User: What surface does this 84-residue minibinder cover on its target, an ArsR-family DNA-binding transcriptional regulator from Micrococcales?

Target: MSMDLVFAALADPTRRAIIDRLRSGDKSAGELAEPLPISRSAVSQHLKVLETAGLITRSKSAQQRIVALNVDALTEAAGWLQSAYDEWQQRFDNLDRILAEEVPTDPATTDPSTVE

Starting binder: SGEERMNTVLRILLFTLVAPLFRELIDLIGAMKNRADYRDAKDRNRKLVEEGIQSPNITEERVYEIKRELEELLEEVKRKKREE

A model of the two together, with the target as the first chain:
Amino acid sequence: MSMDLVFAALADPTRRAIIDRLRSGDKSAGELAEPLPISRSAVSQHLKVLETAGLITRSKSAQQRIVALNVDALTEAAGWLQSAYDEWQQRFDNLDRILAEEVPTDPATTDPSTVE
Amino acid sequence: SGEERMNTVLRILLFTLVAPLFRELIDLIGAMKNRADYRDAKDRNRKLVEEGIQSPNITEERVYEIKRELEELLEEVKRKKREE
């Protein structure tokens, strides 16, 4: 799953509204379009972006297009976010450790930002 | 549950909006020469991101407020770094 595609897909408020509607269960493309103030073709384009990002799946049953959240993809994205957050915290924790080991007057043991 | 999935979606939205800001902030803060400015900016950056990720009741409104506050911090850090 490409997280760049996921982020781009969720940057649009209409696509977020579509995702919000799907949390209560699978819906047809028509049901998703009905409350939105945009054309059916615009909704179809939004669904394509969400599907390409892996956030939804579409299936065809008896002339209906059924749209469902890709729960596994959302779970994977949540794991990715936790890992990214943990990495960022580790970077700051490492910097904090270096700062706490601050050398009072000896520049030979300072971090790279004090090489001036 | 459906509420937990919406919270996940909103946290993904937060990261979508703030990841480039956060990356740039980490790089700029890590290069700051004034240690007091470094600690202040680092603590404010960490607090805003932690609030977004760990808040039990994140809302879309709060996501955009966090984004705006990080943008303001980024501009402040750029100004302070230019003055070094």

Reply: It covers a mostly helical, largely hydrophobic surface with charged borders. The binder's first helix runs across target Phe7, Leu10, Leu81 and Trp88, while its second follows the target from Tyr85 past Phe92 to Leu99. All structures and binding effects here are computed estimates, untested by experiment.

User: What does Phe15Trp do in the binder's first helix?

Reply: Predicted binding is about the same, so Phe15 stays. Phenylalanine sits against target Phe7, Trp80, Leu81, Ala84 and Trp88. Tryptophan keeps Trp80, Leu81 and Ala84 but loses the others, suggesting that a larger ring is accommodated without adding anything.

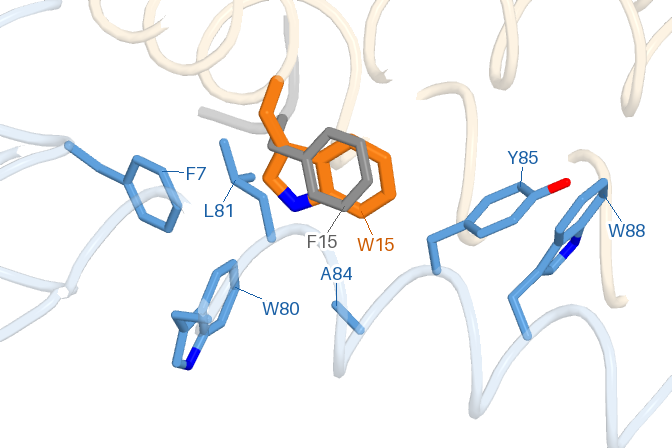
Phe15Trp, with the old side chain gray, the new one orange, and target Phe7, Trp80, Leu81, Ala84, Tyr85 and Trp88 blue. Each close-up shows one of several predicted models, with close polar atoms joined by dashes; only those that persist from model to model count as bonds in the text.

User: And Ile53Phe, in the second helix?

Reply: This variant is predicted to bind much more tightly and becomes the best design so far. Isoleucine touches only target Tyr85, whereas phenylalanine also reaches Trp88. Nearby, binder Val49 gains contact with target Phe92. The broad ring probably fits this aromatic stretch more fully.

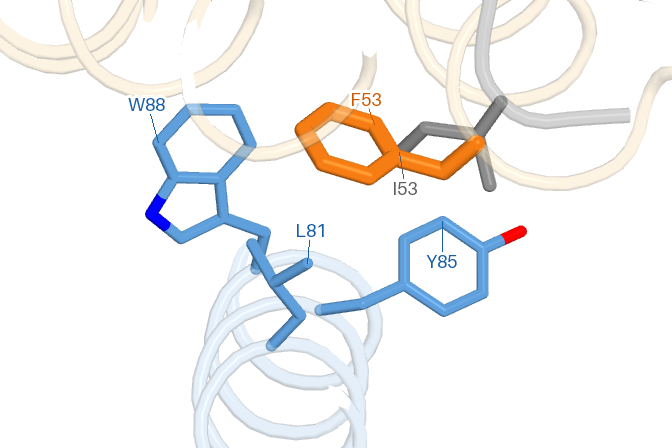
Ile53Phe beside target Leu81, Tyr85 and Trp88.

User: What happens with Leu13Glu on that design?

Reply: It is predicted to bind more weakly, so Leu13 remains. Both side chains lie against target Arg16 from the first helix, and glutamate adds a salt bridge to it. That pairing may not repay the cost of drawing a charge partly out of water.

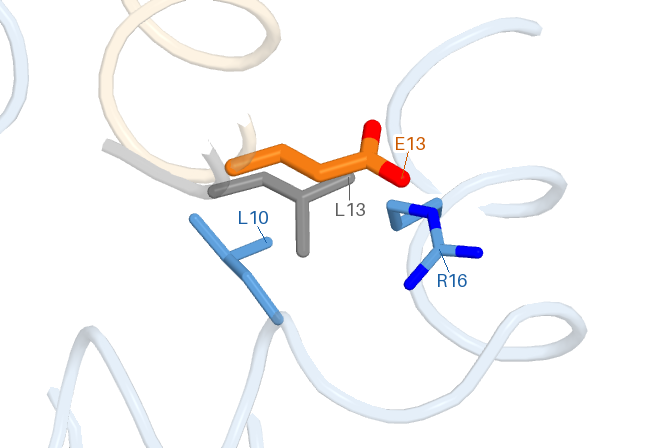
Leu13Glu with target Leu10 and Arg16.

User: How about Thr16Arg/Phe22Ile, both in the first helix?

Reply: The pair is predicted to bind more tightly, and both mutations carry forward. Binder Thr16 only grazes target Phe7, while arginine rests against Phe7 and Ala11, plausibly using its long hydrocarbon stem. Binder Ile22 keeps the old ring's contact with target Trp88 but gives up Arg91 and Phe92. Since they change together, neither can be credited alone.

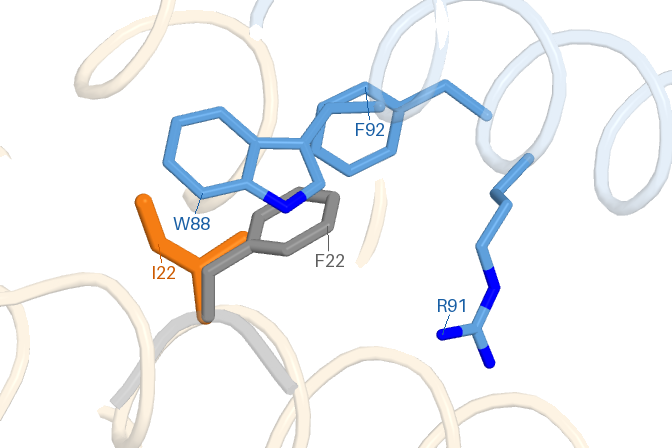
Phe22Ile near target Trp88, Arg91 and Phe92.

User: What does a round with Asn45Met show?

Reply: Modelled binding hardly moves, and Asn45 stays. Either side chain meets target Phe92 from the second helix, so the more hydrophobic methionine finds no new partner.

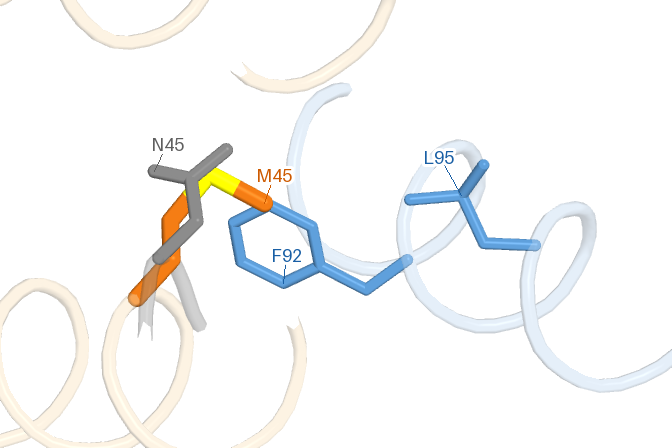
Asn45Met alongside target Phe92 and Leu95.

User: And Arg5Ile, near the start of the first helix?

Reply: Tighter binding is predicted, making this the best design so far. Arginine contacts target Val71 and Leu74; isoleucine keeps Leu74 and trades Val71 for Leu69 and Arg23. A compact nonpolar group likely suits these leucines, and removing a positive charge near target Arg23 may help.

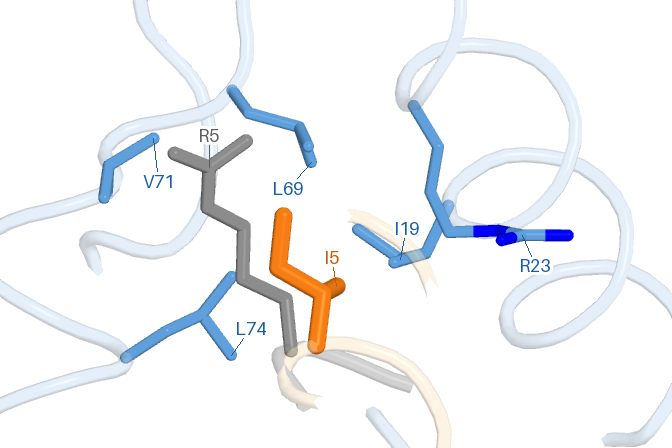
Arg5Ile among target Ile19, Arg23, Leu69, Val71 and Leu74.

User: What comes of Arg35Tyr/Asn45Val in the second helix?

Reply: Expected binding is essentially unchanged, so neither is kept. Binder Arg35 touches target Ile98 and forms a salt bridge with Glu102; tyrosine instead leans against Leu99 and Glu102. Binder Val45 meets target Phe92, as asparagine does. New contacts from binder Tyr38 may offset the lost bridge.

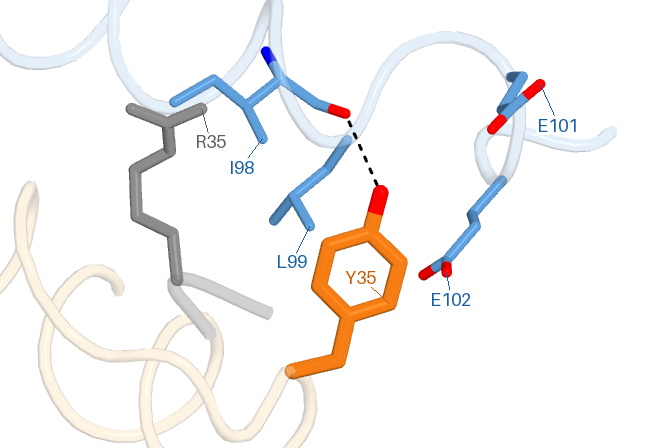
Arg35Tyr, with the old binder overlaid on the new pose, beside target Ile98, Leu99, Glu101 and Glu102.

User: How does Val9Glu fare?

Reply: It is predicted to bind far more weakly and is dropped. This first-helix valine nestles against target Leu10 and Arg16. Glutamate forms a salt bridge with target Arg23, but lies against nonpolar Leu10 and Ile19 and close to negative Asp20. Binder Ile5 also loses target Arg23 and Leu69. Charge burial and repulsion probably outweigh the bridge.

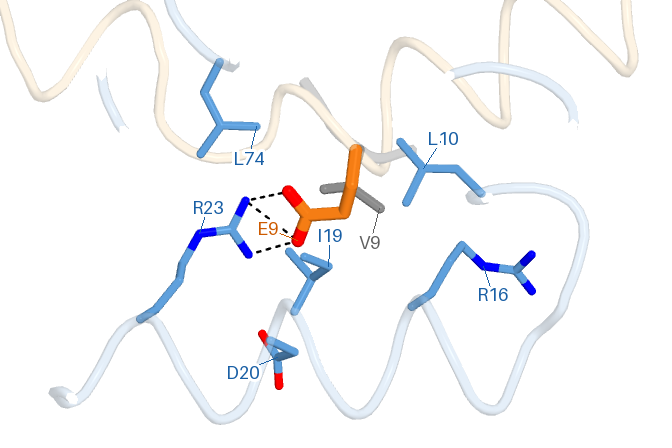
Val9Glu amid target Leu10, Arg16, Ile19, Asp20, Arg23 and Leu74.

User: What about Ala36Arg?

Reply: The prediction is for similar binding, and Ala36 stays. From the second helix, alanine just brushes target Leu99 and Glu102. Arginine extends to Val103 as well, but its contacts remain glancing.

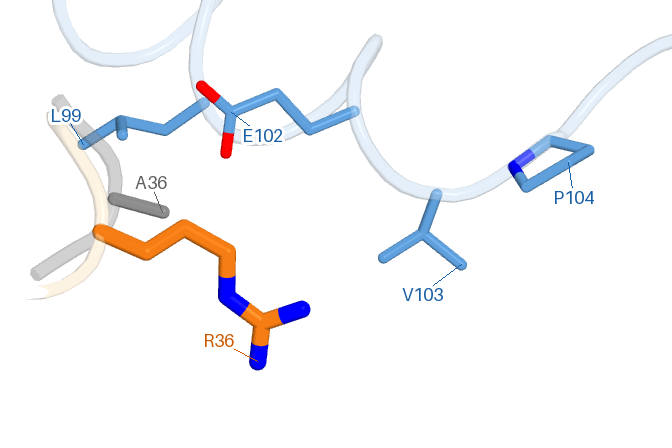
Ala36Arg near target Leu99, Glu102, Val103 and Pro104.

User: Back at binder position 15, what does Phe15Ile do?

Reply: Weaker binding is predicted, so phenylalanine is retained. Isoleucine still touches target Phe7, Trp80, Leu81 and Trp88 but misses Ala84. Since tryptophan reaches Ala84 and is tolerated, this site seems to prefer a large aromatic side chain.

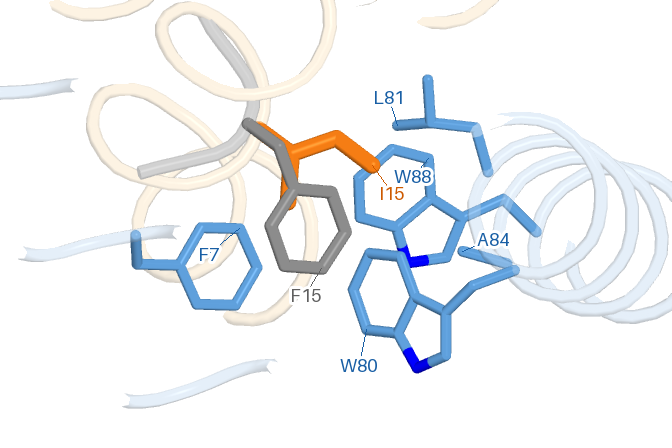
Phe15Ile with target Phe7, Trp80, Leu81, Ala84 and Trp88.

User: And Met6Phe/Gln54Phe?

Reply: This design is predicted to bind much more weakly, and both mutations are discarded. In the first helix, Met6 spans target Asp20 and Arg23, while phenylalanine keeps only Asp20; neighboring binder Ile5 loses target Leu74. In the second, position 54 touches target Tyr85 either way. A rigid ring may sit poorly at position 6, but this round cannot separate the two effects.

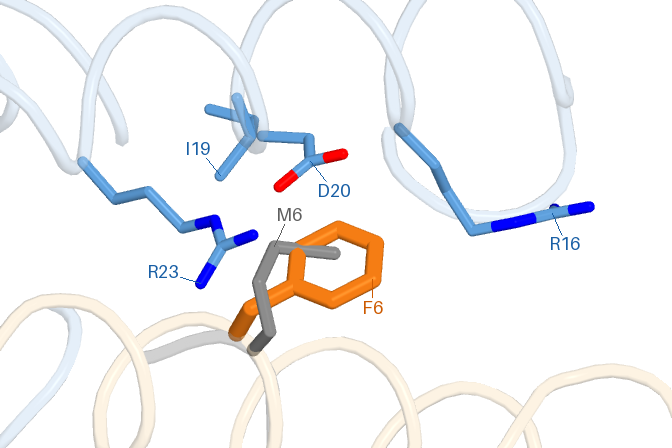
Met6Phe beside target Arg16, Ile19, Asp20 and Arg23.

User: What is the effect of Asp27Glu?

Reply: Predicted affinity stays level, and Asp27 remains in the first helix. Aspartate forms a salt bridge with target Arg91, whereas the longer glutamate finds no consistent partner. That bridge apparently contributes little.

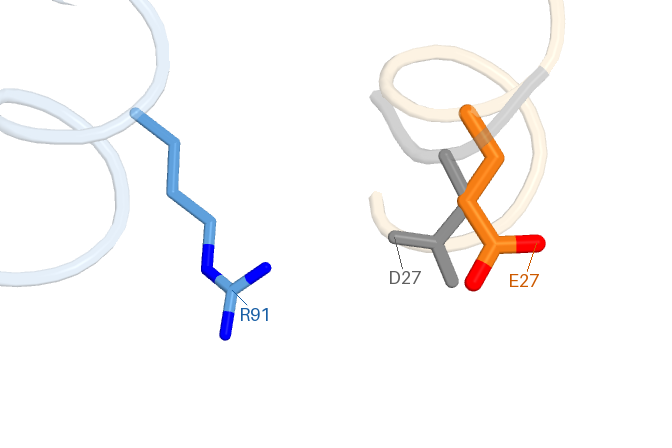
Asp27Glu and target Arg91.

User: How about Glu50Gln?

Reply: It is predicted to bind about as tightly as the best design so far, which keeps Glu50. Both side chains rest against target Tyr85 from the second helix, so the charge seems unimportant here.

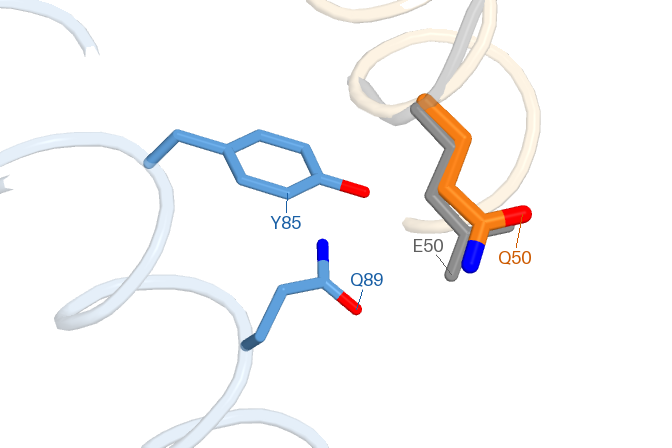
Glu50Gln next to target Tyr85 and Gln89.

User: What does Arg46Trp do, a turn away?

Reply: Little changes in computed binding, so Arg46 stays. Arginine hydrogen-bonds to target Gln89, touches Phe92 and forms salt bridges with Asp93 and Asp96. Tryptophan instead lies against Tyr85, Gln89 and Phe92, perhaps exchanging polar interactions for packing of similar value.

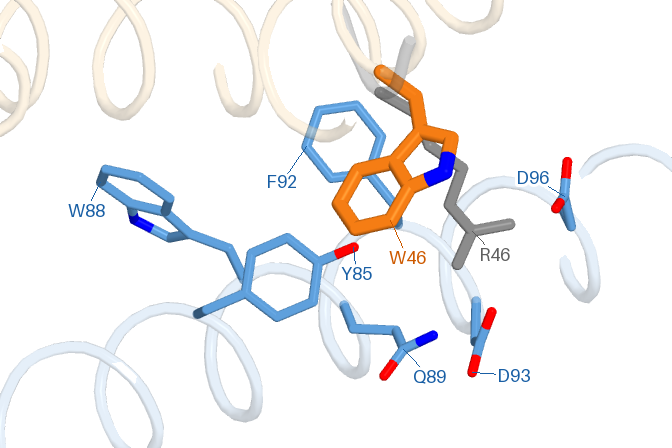
Arg46Trp among target Tyr85, Trp88, Gln89, Phe92, Asp93 and Asp96.

User: And a round with Phe15Trp/Ile22Val?

Reply: Comparable binding is predicted, and neither is adopted. Here binder Trp15 retains all of phenylalanine's partners, including target Phe7 and Trp88, while binder Val22 touches Trp88 as isoleucine does. Each mutation preserves the side chain's character, which may explain the tolerance.

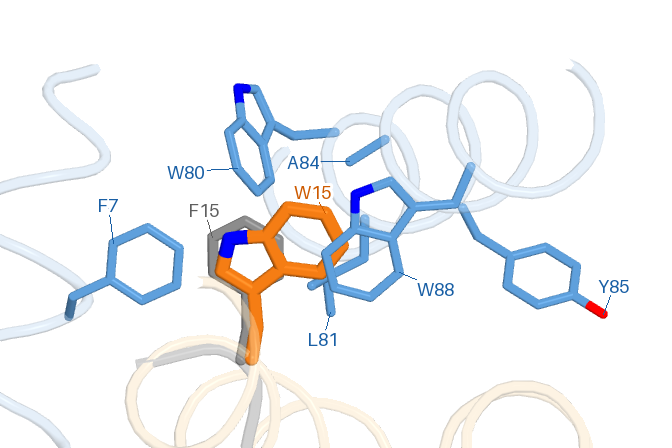
Phe15Trp with target Phe7, Trp80, Leu81, Ala84, Tyr85 and Trp88.

User: What about Arg46Leu?

Reply: It is expected to bind about equally well, leaving Arg46 in place. Leucine keeps target Phe92 but loses the hydrogen bond and salt bridges. Arginine, tryptophan and leucine all touch Phe92, and their similar results suggest that the charge pairs are dispensable.

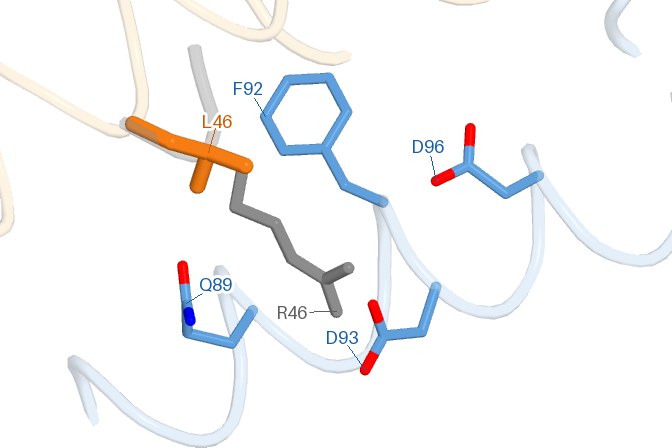
Arg46Leu near target Gln89, Phe92, Asp93 and Asp96.

User: How does Arg39Phe turn out?

Reply: No real shift in binding is predicted, so Arg39 is kept. This second-helix arginine lies along target Leu99, while phenylalanine merely skims Asp96 and Leu99. The ring seems to find no snug site.

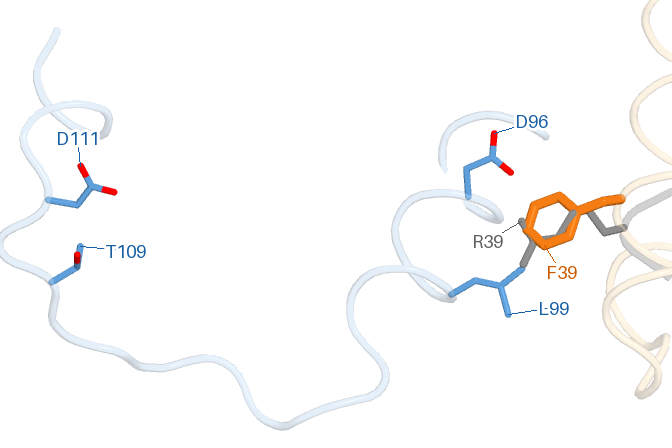
Arg39Phe beside target Asp96, Leu99, Thr109 and Asp111.

User: Which design is best overall?

Reply: The one carrying Arg5Ile/Thr16Arg/Phe22Ile/Ile53Phe. It is predicted to bind much more tightly than the start, with a confidently modelled interface.

Its sequence: SGEEIMNTVLRILLFRLVAPLIRELIDLIGAMKNRADYRDAKDRNRKLVEEGFQSPNITEERVYEIKRELEELLEEVKRKKREE

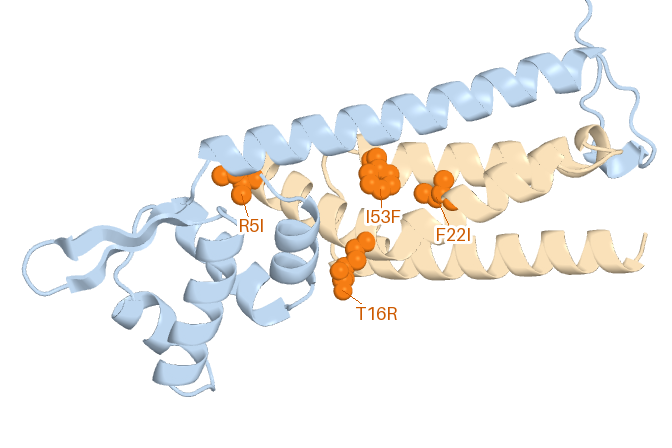
The whole final complex, with the target pale blue, the binder pale orange and side chains that differ from the start as orange spheres.

User: What does this target want from a binder?

Reply: The predictions favor well-fitted hydrophobic contacts from both interface helices. The clearest gain comes from an aromatic ring at binder position 53, spanning target Tyr85 and Trp88. In the binder's first helix, they favor an aromatic at 15 and aliphatic side chains at 5, 9 and 13. Binder Arg16 and Ile22 are favored as a pair. Binder Ile12, Ile26 and Val49 also cover hydrophobic target residues, though no variant tests them.

The predictions argue against glutamate at binder positions 9 and 13, even where it makes a salt bridge, against shrinking 15 to isoleucine, and against phenylalanines at 6 and 54 together. The mutations tried at 27, 35, 36, 39, 45, 46 and 50 leave predicted binding about the same. Overall, fitting the target's nonpolar surface appears to matter more than pairing with the charges around it.